Scientist: How does an antibody grip a surface that mixes arginines and lysines with acidic side chains and greasy patches? The target is the pyocin activator protein PrtN from Pseudomonadota.

Its sequence: MVFPRYVNLEQARNVLAENGIELSHRQLKRAADLDAHGKRKLPFFVDPIDGRLKIDQHLLVDLYKSCQIDAQNNAHINAQSLKGTFDRKA

The starting Fv: VH: QVQLVQSGAEVKKPGASVKVSCKGSGYTFKFRWMHWVRQAPGQRLEWIGEISPLYGIAKYNQKFKGRVTLTVDISASTAYMELSSLRSEDTAVYYCARDLFNLFLDGLDIWGQGTLVTVSS VL: DVVMTQSPLSLPVTPGEPASISCRSSQSLQDSDGINLLNWYLQKPGQSPQLLIYGASIRASGVPDRFSGSGSGTDFTLKISRVEAEDVGVYYCMQTLHFPSTFGQGTKVEIK

Colleague: Every structure and outcome here is a prediction from modeled complexes, not a measurement. Numbering is sequential along each chain. HC and LC mark the antibody's heavy and light chains, and unmarked residues are the target's. Each variant is compared with the parent, the best design so far.

Scientist: What does HC p.Tyr55Gly/LC p.Phe99Tyr do? The original tyrosine rests on Pro43 and hydrogen-bonds to the Leu42 and Phe44 backbone; the phenylalanine touches His37.

Colleague: The calculation strongly disfavors it, and no reliable pose emerges. Losing the Pro43 packing may matter, but either swap could be responsible.

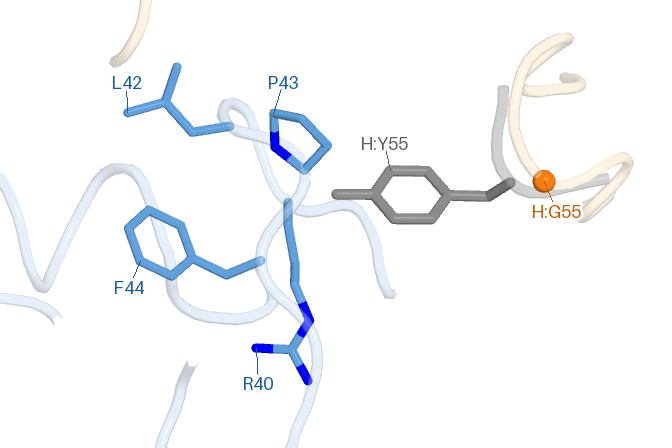
HC p.Tyr55Gly on the parent's pose near Leu42, Pro43 and Phe44, with the old side chain gray, the new orange and target residues blue. These views use one predicted model apiece and draw its polar contacts as dashes; only those that persist from model to model count as bonds in the text.

Scientist: And HC p.Phe101Arg/p.Leu105Gly? The phenylalanine lies against Leu63 and Cys67, and the leucine's backbone bonds to Lys41.

Colleague: The predicted effect is strongly negative, leaving the placement uncertain. Arginine probably suits that nonpolar patch poorly, and glycine may loosen CDR-H3.

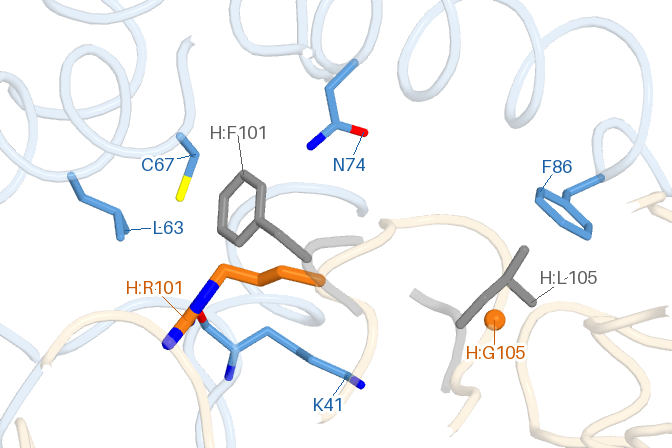
HC p.Phe101Arg/p.Leu105Gly on the parent's pose, with Lys41, Leu63 and Cys67.

Scientist: HC p.Leu54Gly/LC p.Asp33Ile replaces a leucine touching Pro43 and Leu59, and an aspartate paired with Arg26 and Arg30. What happens?

Colleague: It is heavily disfavored, with no dependable geometry. Removing both hydrophobic packing and salt bridges is the likely cost.

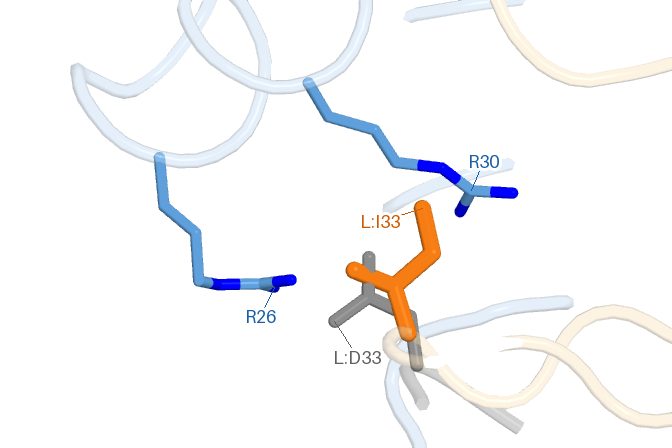
LC p.Asp33Ile on the parent's pose, beside Arg26 and Arg30.

Scientist: What about HC p.Trp33Tyr/LC p.His98Tyr? The tryptophan lies along Lys39, while the histidine grazes Ala36 and His37.

Colleague: The predicted effect is neutral, so the parent stays. HC Tyr33 still meets Lys39, and LC Tyr98 brushes His37. A shifted pose gains contact with Ile77 but loses others, including HC Glu50's salt bridge to Lys39, perhaps an even trade.

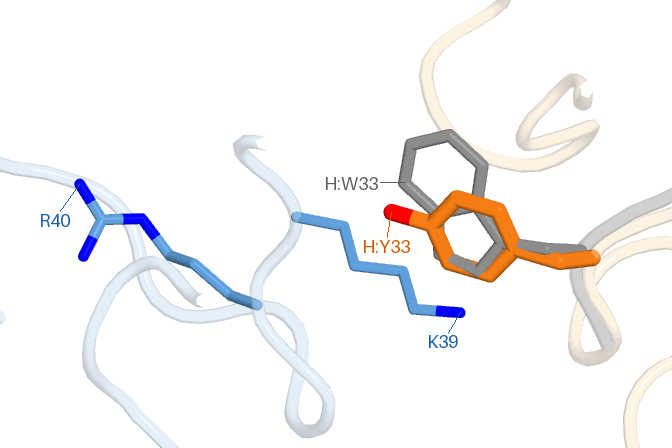
HC p.Trp33Tyr with Lys39 and Arg40.

Scientist: And HC p.Asp99Tyr/LC p.Phe99Tyr, where the aspartate pairs with Lys39 and the phenylalanine meets His37?

Colleague: That is disfavored by the calculation. Its contacts are uncertain, though the lost charge pair is a plausible cause.

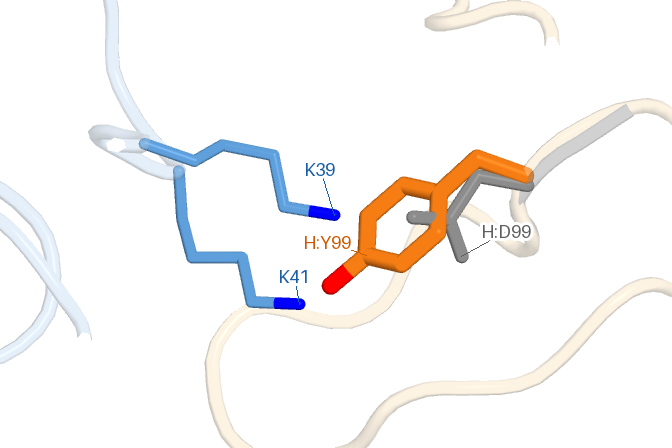
HC p.Asp99Tyr on the parent's pose, near Lys39 and Lys41.

Scientist: How does HC p.Phe31Tyr/p.Phe104Ser fare? The first ring covers Leu59, Asp62, Leu63 and Ser66; the second touches Gln27 and Arg30.

Colleague: It is favored and becomes the parent. HC Tyr31 keeps the packing and adds a hydrogen bond to Asp62, while HC Ser104 bonds to Arg30 through backbone and side chain. The pose shifts, bringing HC Phe101 and HC Leu103 against Tyr64. Both new hydroxyls find polar partners, so either may help.

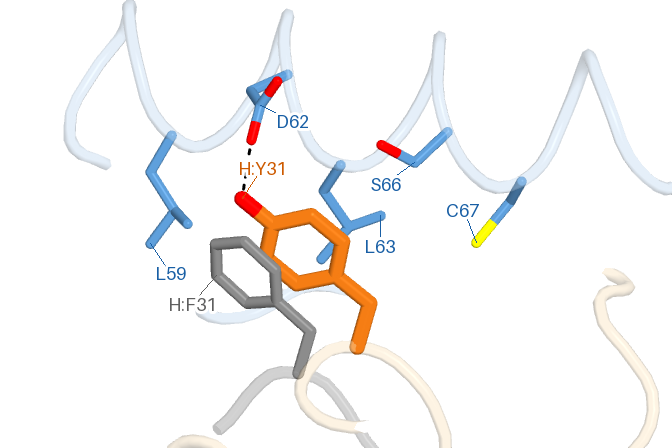
HC p.Phe31Tyr among Leu59, Asp62, Leu63 and Ser66.

Scientist: What of HC p.Lys59Phe/p.Leu105Tyr? The lysine contacts Gly38, and the leucine has that backbone bond to Lys41.

Colleague: A large negative effect is predicted, without a trustworthy pose. The rings may be too bulky beside this target loop.

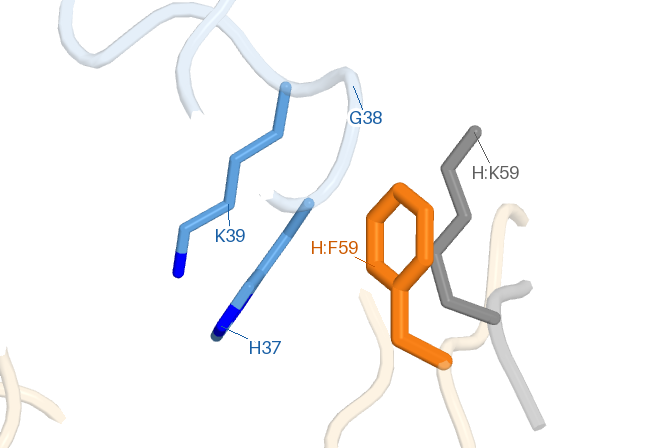
HC p.Lys59Phe beside His37, Gly38 and Lys39.

Scientist: And HC p.Tyr31Lys/p.Arg32Asn? The tyrosine sits on the helix around Asp62, and the arginine pairs with Asp70.

Colleague: The calculation disfavors it sharply and settles on no clear arrangement. Lysine could pair with Asp62, but presumably cannot replace the ring's packing, and asparagine offers Asp70 no charge.

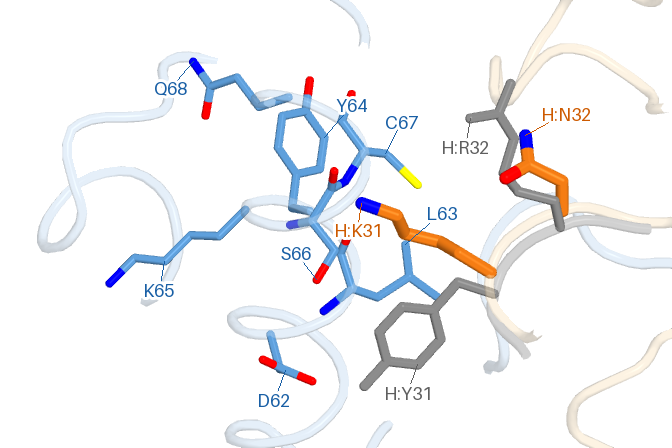
HC p.Tyr31Lys/p.Arg32Asn on the parent's pose, with Asp62, Leu63 and Ser66.

Scientist: Take HC p.Tyr55Glu/p.Asp106Asn. The tyrosine now touches Pro43 and bonds to its backbone; the aspartate pairs with Lys41, close to Asp35.

Colleague: The predicted effect is positive, and both swaps carry forward. HC Glu55 still touches Pro43, and HC Asn106 hydrogen-bonds to Lys41. In the shifted pose, the backbones of HC Asn102 and LC His98 reach Lys41 and His37 respectively, though HC Ser104 loses its side-chain bond. Relieving repulsion from Asp35 may contribute, but neither swap is isolated.

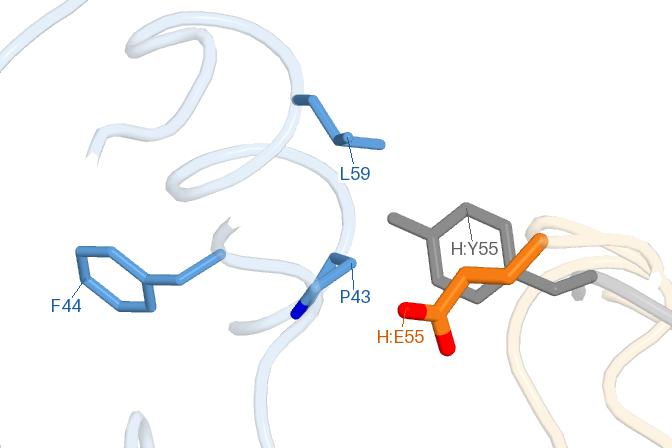
HC p.Tyr55Glu with Pro43, Phe44 and Leu59.

Scientist: What about LC p.Phe99Trp/p.Ser101Gly? Both old residues hold His37, by packing and a hydrogen bond respectively.

Colleague: It is disfavored. Tryptophan keeps the packing, but glycine makes no lasting contact, and LC His98 loses its bond too. New contacts elsewhere apparently fail to compensate.

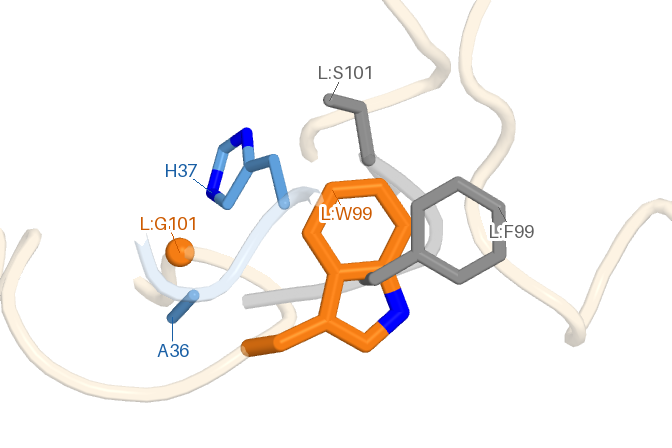
LC p.Phe99Trp/p.Ser101Gly beside Ala36 and His37.

Scientist: And HC p.Glu50Gln/p.Asn106Gln? The glutamate bonds to His37 and pairs with Lys39; the asparagine bonds to Lys41.

Colleague: Here the predicted effect is negative. HC Gln50 merely rests against His37, HC Gln106 switches to Asp35, and backbone bonds involving Gly38 and LC His98 disappear. The longer amide at HC position 106 may disturb the network, though the swaps cannot be separated.

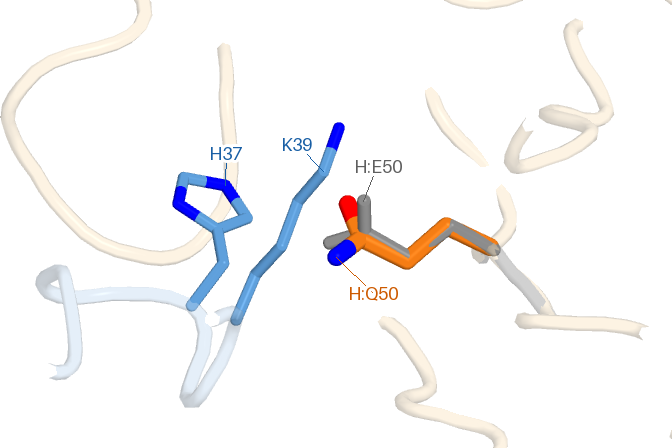
HC p.Glu50Gln near His37 and Lys39, with the parent laid onto the variant's pose.

Scientist: Consider HC p.Asn102Arg/LC p.Thr96Asp. The asparagine bonds to Asn74 and, through its backbone, Lys41; the threonine hardly reaches His37.

Colleague: It is strongly disfavored by the calculation. Arginine might crowd CDR-H3, but there are no reliable contacts to explain the result.

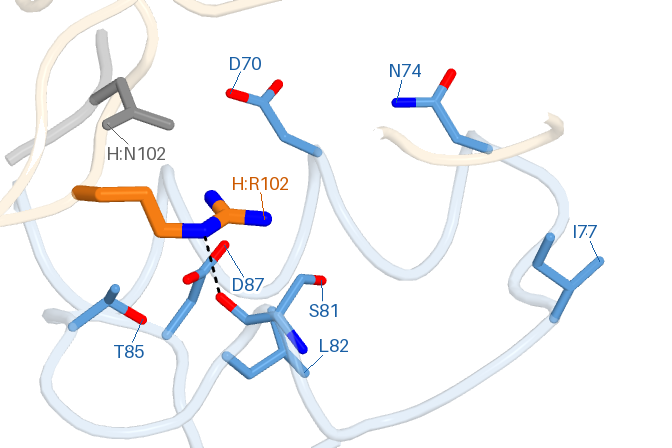
HC p.Asn102Arg with Asp70, Asn74 and Ile77.

Scientist: What does HC p.Glu50Ser/p.Ile110His do? The glutamate engages His37 and Lys39, while the isoleucine has no stable target contact.

Colleague: The calculation favors it, making it the parent. HC Ser50 makes no persistent contact, and HC His110 only skims Asn74, so neither directly explains the gain. The shifted pose may: LC Ile35 meets Arg30, LC Phe99 reaches Ala36, and LC Ser101 adds a backbone bond to His37. The same backbone bonds vanish as with the glutamines, so those losses alone seem not to be decisive.

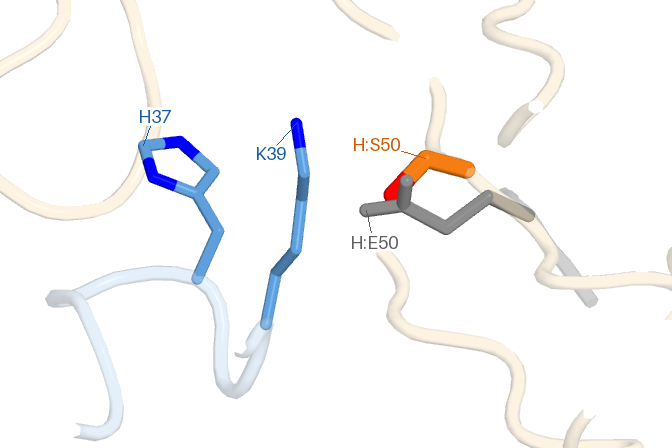
HC p.Glu50Ser near His37 and Lys39.

Scientist: And HC p.Trp33Gln/p.Leu105Trp, replacing the ring against Lys39 and the leucine whose backbone holds Lys41?

Colleague: The predicted effect is large and negative, with the pose unresolved. Lys39 may need an aromatic neighbor, or CDR-H3 may depend on leucine's shape.

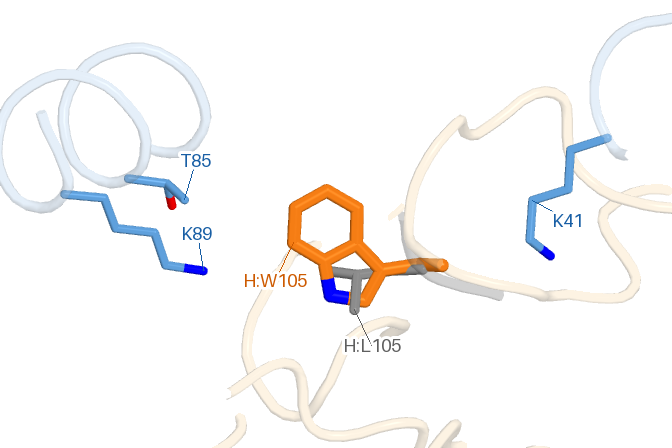
HC p.Leu105Trp with Lys41, Thr85 and Lys89.

Scientist: How about HC p.Ser104Tyr/LC p.Asp31Asn? The serine touches Arg30 and bonds to it through its backbone; the aspartate forms a salt bridge there.

Colleague: That variant is disfavored. Tyrosine contacts Gln27, Arg30 and Phe86 but lacks the backbone bond, asparagine scarcely reaches Arg30, and LC Ile35 slips off it. Added packing seems a poor exchange for those polar contacts.

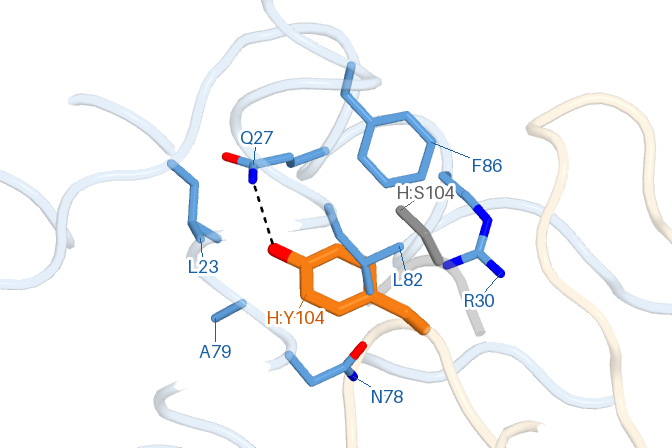
HC p.Ser104Tyr among Gln27, Arg30 and Phe86.

Scientist: Which design comes out best?

Colleague: The one carrying HC p.Phe31Tyr/p.Glu50Ser/p.Tyr55Glu/p.Phe104Ser/p.Asp106Asn/p.Ile110His, with LC unchanged. The calculation strongly favors it over the start and models its interface confidently.

Its sequence: VH: QVQLVQSGAEVKKPGASVKVSCKGSGYTFKYRWMHWVRQAPGQRLEWIGSISPLEGIAKYNQKFKGRVTLTVDISASTAYMELSSLRSEDTAVYYCARDLFNLSLNGLDHWGQGTLVTVSS VL: DVVMTQSPLSLPVTPGEPASISCRSSQSLQDSDGINLLNWYLQKPGQSPQLLIYGASIRASGVPDRFSGSGSGTDFTLKISRVEAEDVGVYYCMQTLHFPSTFGQGTKVEIK

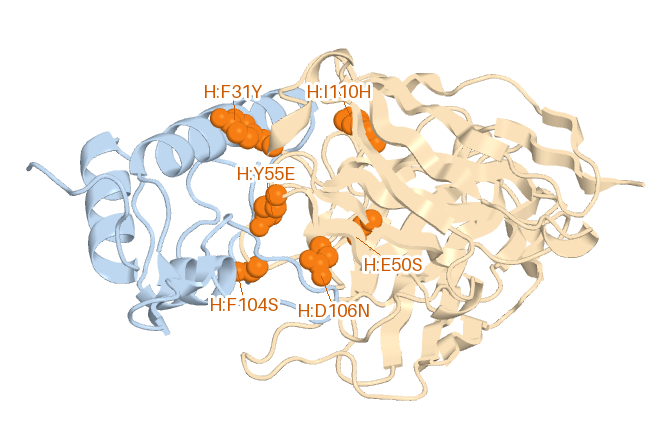
The whole final complex, with the target pale blue, the binder pale orange and side chains differing from the start as orange spheres.

Scientist: So what does this target want from a binder?

Colleague: The swaps come in pairs, so individual preferences are inferences. The predictions favor hydrophobic cover from HC Leu54, HC Phe101 and HC Leu103, with HC Tyr31 supplying both a ring and a bond to Asp62. They favor matched charges: LC Asp31 and LC Asp33 at the Arg26 and Arg30 patch, HC Arg32 at Asp70, and HC Asp99 at Lys39, alongside an aromatic at HC position 33. His37 suits packing from LC Phe99 and hydrogen bonds from LC Ser101. Small neutral polar residues are preferred at HC positions 50, 104 and 106, even at the price of salt bridges.

The predictions argue against glycine at contact positions, positive charges replacing the helix-facing rings, and exchanging HC Leu105 for glycine or a large aromatic.